Researcher: A leucine lies at the centre of this site, with the binder's third and fourth helices meeting over it. The target is a tetratricopeptide repeat protein from Gemmatimonadota, possibly a single domain of it.

Target sequence: MSTDRLATMRAMAAKQPNNALARFGLANELQKAGLLDEAATEFSAYLAMHDDEGNAWLRYADILHALGRHDEVRDAVTRGIDAAHRYGHSGLVAEFEERGY

Starting minibinder: MSLIEEGEELLEEAAVNGKVDPDIFKEKFKRIFSKFEYLLDENIEEYEEIIEEVFRDEDGYYDYEELLEAFRITSREIEKKLEKKKQ

Predicted starting complex, target first:
């Protein structure tokens, strides 16, 4: 991931603190850059402001698992499966189950 | 068909090997974004700017899965704004 793209997303998210897409974009770029602690923080913020359909919960759970934050992984999985069910995403539910967290 | 479902169909139609050409995206989504702006009676440049700038690969193409995800987030946020205006 290029430095320009991450710097751009940081600026956009700072300019628009209540924009869920900006927060998601920043979290996504942080994950791509391998900055997992920061990515977890920004995914958590995004998930607090937007009723995600489950995909970002899965990304968040993966990040938390890589960081060894096991109690938080379990919470993210529970919330993600619940969201996937509410939105009818049975394939996503299967992805959570395949993770085995 | 809702605007979200209409946009999802347009993205699927535009995708080639998991990538979406940004010119084709602009062409196909001009109608969807214009409908959002008409209903809100305001522009949505803050969302368009993010989508156009961030969700592209090194060749300038969108990854289909990421673009679909960004579109869904945008649509839900706009729906929230529309619901508030009805109140």
């Amino acid at each position: 991931m290029s430095t320009d793209r991450l710097a751009t997303m940081r600026a956009m998210a700072a300019k628009q603190p209540n924009n869920a897409l900006a927060r998601f974009g920043l979290a996504n770029e942080l994950q791509k850059a391998g900055l997992l602690d920061e990515a977890a923080t920004e995914f958590s913020a995004y998930l607090a402001m937007h009723d995600d359909e489950g995909n970002a919960w899965l990304r968040y759970a993966d990040i938390l698992h890589a960081l060894g934050r096991h109690d938080e992984v379990r919470d993210a999985v529970t919330r993600g499966i619940d969201a996937a069910h509410r939105y009818g995403h049975s394939g996503l539910v299967a992805e959570f189950e395949e993770r085995g967290y | 068909m809702s605007l979200i479902e209409e946009g999802e169909e347009l993205l699927e139609e535009a995708a080639v090997n998991g990538k979406v050409d940004p010119d084709i995206f602009k062409e196909k989504f001009k109608r969807i974004f214009s409908k959002f702006e008409y209903l809100l009676d305001e522009n949505i440049e803050e969302y368009e700017e993010i989508i156009e700038e961030v969700f592209r690969d090194e060749d300038g193409y969108y990854d289909y899965e990421e673009l679909l995800e960004a579109f869904r987030i945008t649509s839900r946020e706009i729906e929230k704004k529309l619901e508030k205006k009805k109140q």

Modeller: That leucine is the target's L21. Every structure and outcome here comes from computer prediction, with nothing measured in a lab. Each design is compared with the template, meaning the best design so far.

Researcher: The binder's E49, in helix 3, only grazes the target's M12. Is predicted binding diminished in the E49->W variant?

Modeller: Yes, greatly. The tryptophan lies against the target's T8 and M12, but the binder's E53 loses M12 and its E46 loses the target's Q16. The large ring may gain its place at its neighbours' expense.

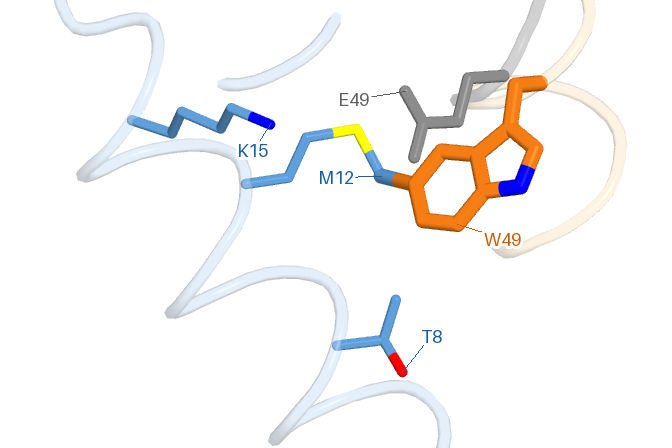
E49->W beside the target's T8, M12 and K15, with the old side chain gray, the new one orange and target residues blue. The close-ups each come from a single predicted structure, whose polar contacts are dashed; a bond that most other predictions lack is treated as absent in the text.

Researcher: The binder's I50, also in helix 3, nestles among the target's M9, M12, L21 and A22. In the model, does I50->Y tighten or loosen the complex?

Modeller: It loosens the modelled complex considerably. Tyrosine keeps M12, L21 and A22 but loses M9. Some contacts form elsewhere, while the binder's Y47 leaves the target's L21 and its F55 leaves the target's F24. The ring seems too bulky for this hydrophobic spot.

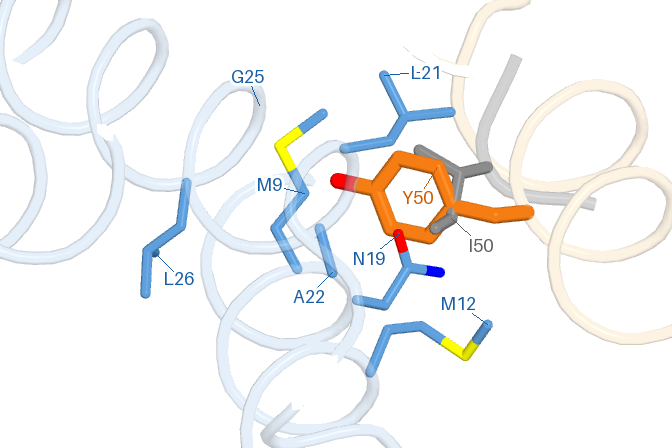
I50->Y among the target's M9, M12, L21 and A22.

Researcher: The binder's E53, late in helix 3, rests against the target's T8 and M12. What predicted consequence does E53->Q have for binding?

Modeller: Essentially none. Glutamine keeps M12, loses T8 and makes a backbone hydrogen bond with the target's R5. The negative charge appears dispensable here.

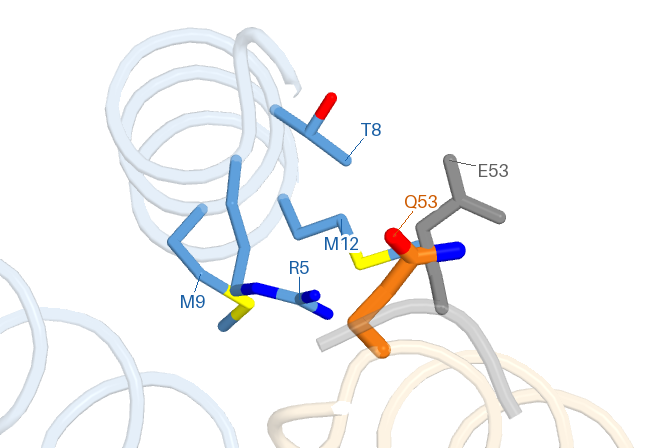
E53->Q near the target's R5, T8, M9 and M12.

Researcher: E53->Y puts a ring in place of that same glutamate, next to the target's T8 and M12. Is it predicted to be beneficial, detrimental or neutral?

Modeller: Neutral, although the tyrosine makes no lasting contact with the target. Together with the glutamine result, this suggests the side chain contributes little.

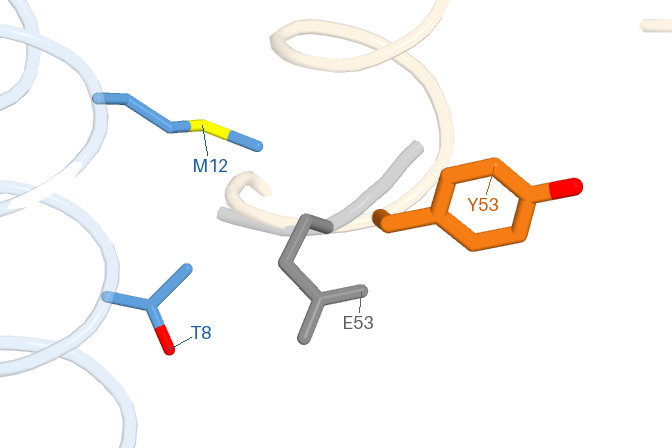
E53->Y with the target's T8 and M12.

Researcher: In helix 4, the binder's I73 is surrounded by the target's A20, L21, F24, Y46 and H50. Does I73->L diminish predicted binding?

Modeller: Yes, severely. The model can no longer place the binder reliably, so there are no new contacts to interpret. Leucine has the same volume as isoleucine but branches farther from the backbone, so this pocket probably selects for shape as well as hydrophobicity.

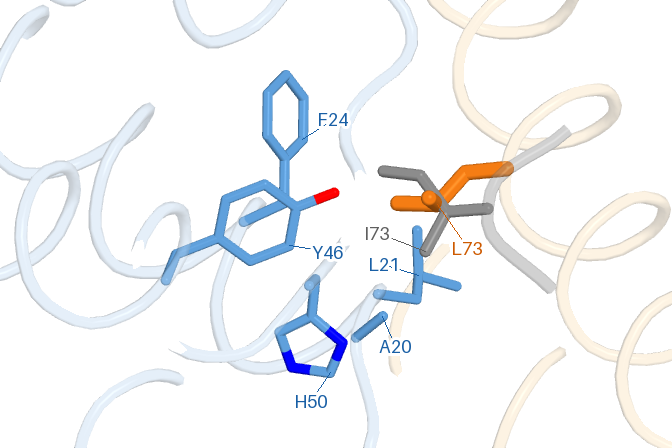
I73->L amid the target's A20, L21, F24, Y46 and H50.

Researcher: The binder's R76, in helix 4, lies against the target's H50 and Y87 and forms a salt bridge with the target's E53. Does R76->S tighten or loosen the computed complex?

Modeller: The computed complex becomes much looser. Serine only brushes H50, and the binder's E77 loses both its contact with the target's A20 and its hydrogen bond to H50. Arginine's reach and positive charge probably secure this end of the interface.

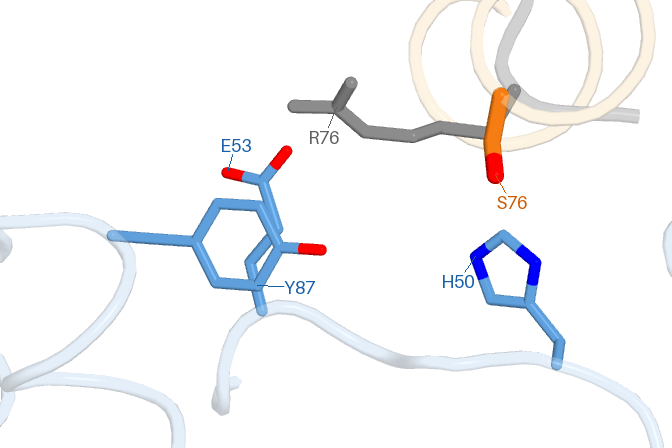
R76->S facing the target's H50, E53 and Y87.

Researcher: Back in helix 3, the binder's E46 touches the target's Q16, a loop residue. What is E46->I expected to do to binding?

Modeller: Predicted binding becomes much weaker. Isoleucine hardly reaches Q16, and in the other helix the binder's E77 loses the target's A20. A branched hydrophobic group may suit this polar edge poorly, though these small contact changes don't explain so large a drop.

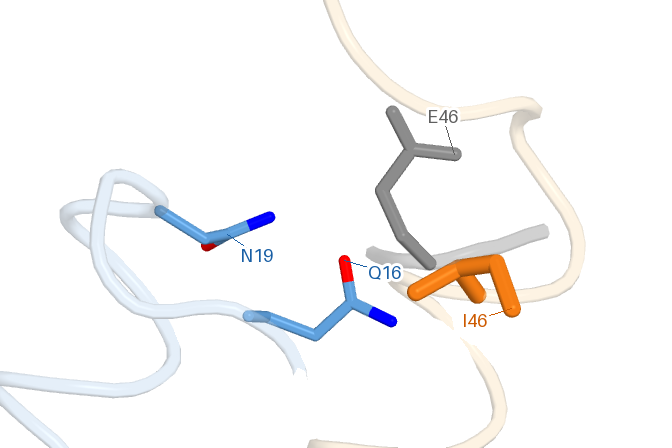
E46->I beside the target's Q16 and N19.

Researcher: The binder's E66, in helix 4, forms a salt bridge with the target's K32. Which label does the prediction give E66->D: beneficial, detrimental or neutral?

Modeller: Strongly detrimental, with no dependable bound arrangement. Aspartate keeps the charge but is one carbon shorter and less favorable in a helix. Either difference could matter, and without a reliable structure they can't be separated.

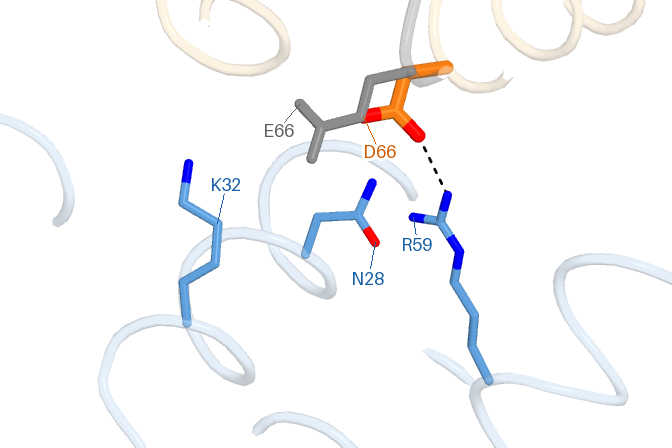
E66->D near the target's N28, K32 and R59.

Researcher: The binder's Y47, in helix 3, covers the target's N19 and L21. Is binding predicted to be diminished with Y47->L?

Modeller: Yes, sharply, and the binder's position becomes uncertain. A broad ring with a polar tip can plausibly span an asparagine and a leucine in a way the smaller side chain cannot.

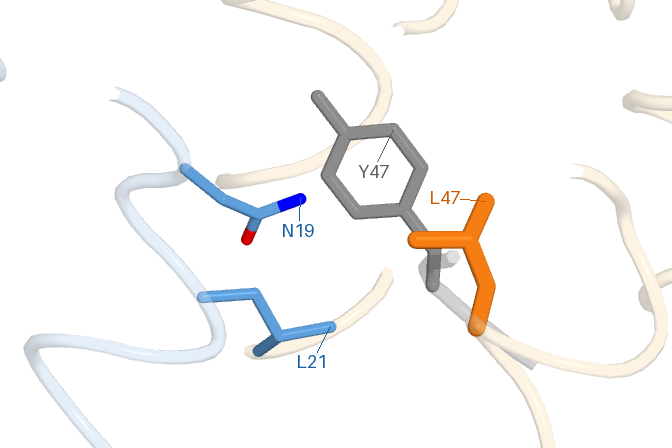
Y47->L next to the target's N19 and L21.

Researcher: The binder's E69, in helix 4, leans on the target's F24 and forms a salt bridge with its R59. In the model, does E69->I tighten or loosen the complex?

Modeller: It tightens the modelled complex, and this design becomes the template. Isoleucine touches the target's F24 and N55, while the binder's E66 switches from the target's K32 to R59. A hydrophobic side chain probably suits the F24 ring better, and R59 still has an acidic partner.

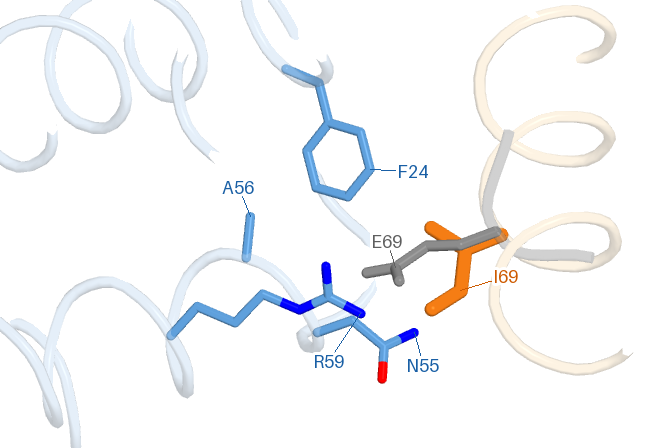
E69->I by the target's F24, N55, A56 and R59.

Researcher: On this template, the binder's E46 still touches the target's Q16. What consequence is predicted for E46->G?

Modeller: Predicted binding is about the same, so the mutation isn't kept. Glycine just skims the target's Q16 and N19. Since the side chain can go altogether, the earlier penalty probably came from adding isoleucine rather than losing glutamate.

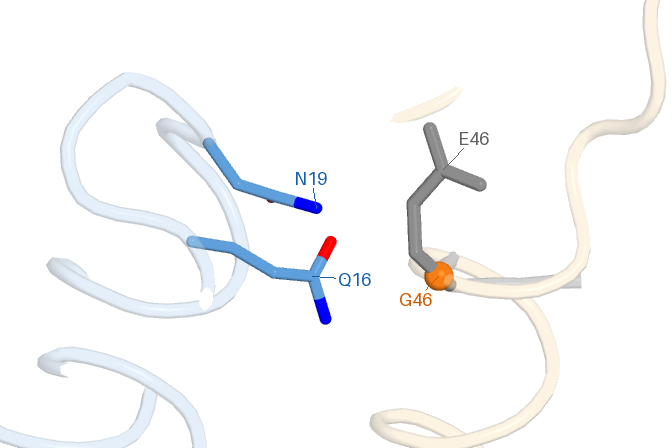
E46->G with the target's Q16 and N19.

Researcher: The binder's I50 now contacts the target's L21 and A22. With I69 in place, is I50->Y beneficial, detrimental or neutral in the prediction?

Modeller: Detrimental, plainly so, though by less than before. Tyrosine touches the target's M12, N19, L21 and A22 and hydrogen bonds to the backbone of its M12 and A13. Those added contacts don't explain the decline; the cost of accommodating the ring may outweigh them.

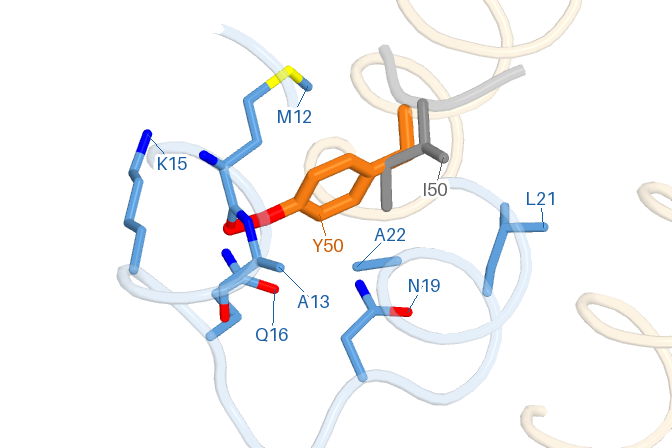
I50->Y among the target's M12, A13, N19, L21 and A22.

Researcher: E46->F replaces the binder's glutamate beside the target's Q16 with an aromatic ring. Is predicted binding diminished?

Modeller: Yes, by a wide margin. Phenylalanine reaches the target's M12, Q16 and A22, and the binder's E42 engages the target's K15 and Q16. However, the binder's E53 loses M12, and its E77 loses the target's A20 and the hydrogen bond to H50. Like isoleucine here, the ring may shift the binder enough to disturb helix 4.

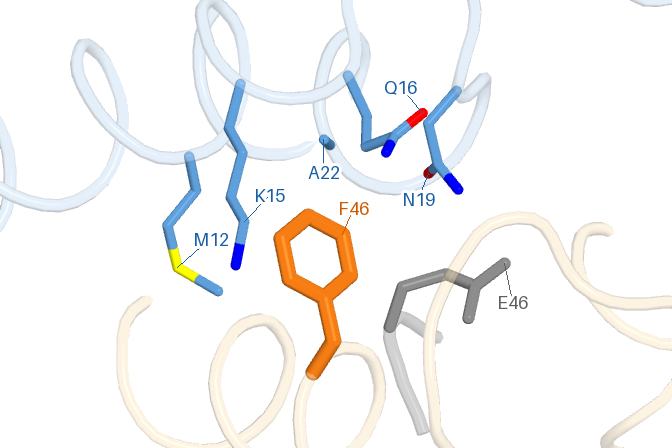
E46->F near the target's M12, K15, Q16 and A22.

Researcher: The binder's F55, in the loop between helices 3 and 4, rests on the target's F24. Does F55->E tighten or loosen the predicted complex?

Modeller: It tightens the predicted complex, and the template now carries E69->I/F55->E. Glutamate lies along the target's R5 and forms a salt bridge with its K32, which the binder's E66 had left. These basic neighbours seem to outweigh both the target's like-charged E29 nearby and the lost contact between the binder's V54 and the target's M9. The binder's I69 still covers F24.

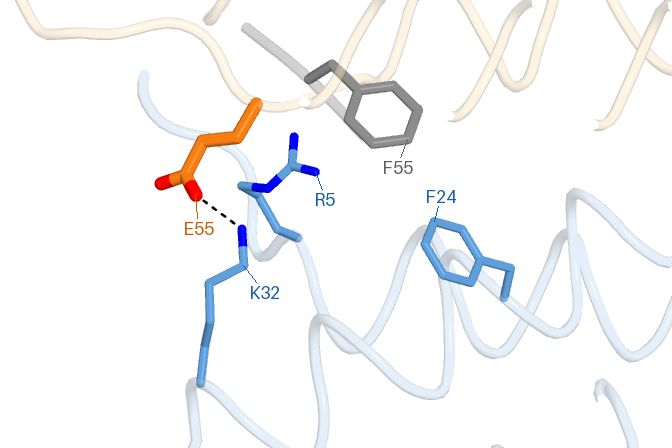
F55->E with the target's R5, F24 and K32.

Researcher: With both mutations present, the binder's I50 remains against the target's L21 and A22. What does I50->Y do to predicted binding here?

Modeller: It becomes far weaker in the model. Tyrosine contacts the target's M9, L21 and G25 and leaves A22. Despite some gains nearby, the binder's Y47 loses the target's N19, and its E53 loses a backbone hydrogen bond with the target's R5. Again the ring appears hard to accommodate.

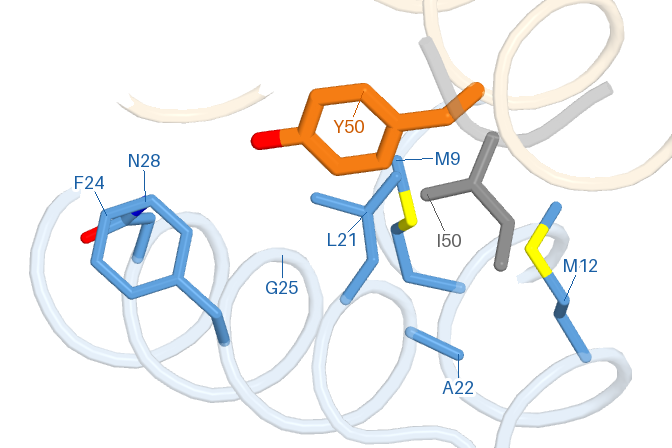
I50->Y amid the target's M9, L21, A22 and G25.

Researcher: I50->F offers the target's L21 and A22 a ring without the hydroxyl in place of that isoleucine. Is the predicted label beneficial, detrimental or neutral?

Modeller: Heavily detrimental. Phenylalanine also meets the target's M9, L21 and G25, and the same links to N19 and R5 disappear, although the binder's E55 gains a salt bridge with R5. That points to the ring's size and shape as the problem, rather than the hydroxyl.

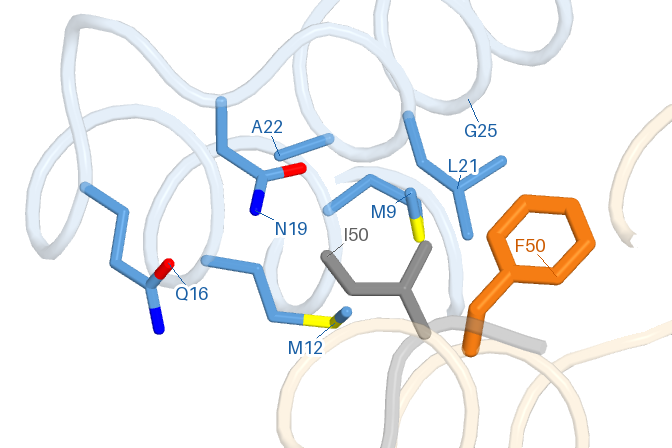
I50->F among the target's M9, L21, A22 and G25.

Researcher: Which design is best overall?

Modeller: The one carrying E69->I/F55->E. It is predicted to bind far better than the starting design, with a confidently modelled interface.

Final sequence: MSLIEEGEELLEEAAVNGKVDPDIFKEKFKRIFSKFEYLLDENIEEYEEIIEEVERDEDGYYDYEELLIAFRITSREIEKKLEKKKQ

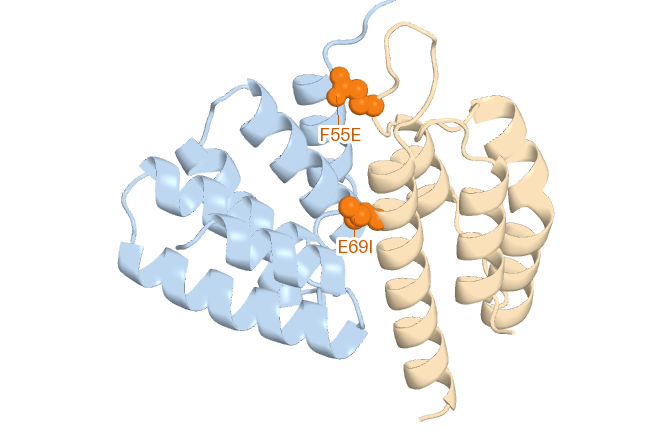
The whole final complex, with the target pale blue, the binder pale orange and the side chains changed by E69->I/F55->E as orange spheres.

Researcher: What does this target want from a binder?

Modeller: The predictions favor a closely fitted hydrophobic centre over the target's A20, L21, A22 and F24. On the binder, that means tyrosine at 47 and compact, branched isoleucines at 50, 69 and 73.

Around that centre, they favor long side chains of complementary charge. The binder's E55 pairs with the target's K32, and its E66 with the target's R59. The binder's R76 reaches the target's D51, E53 and Y87, supported by the binder's E77 at the target's H50 and its K80 at the backbone of the target's M49, though neither supporting residue is mutated here.

Binder position 53 tolerates glutamine or tyrosine, and 46 tolerates glycine. The predictions argue against rings at 50, tryptophan at 49, bulky hydrophobic groups at 46 and shortening R76. They also warn against seemingly mild swaps such as I73->L, E66->D and Y47->L. Extra contacts at one position are a poor guide, especially when they displace the rest of the interface.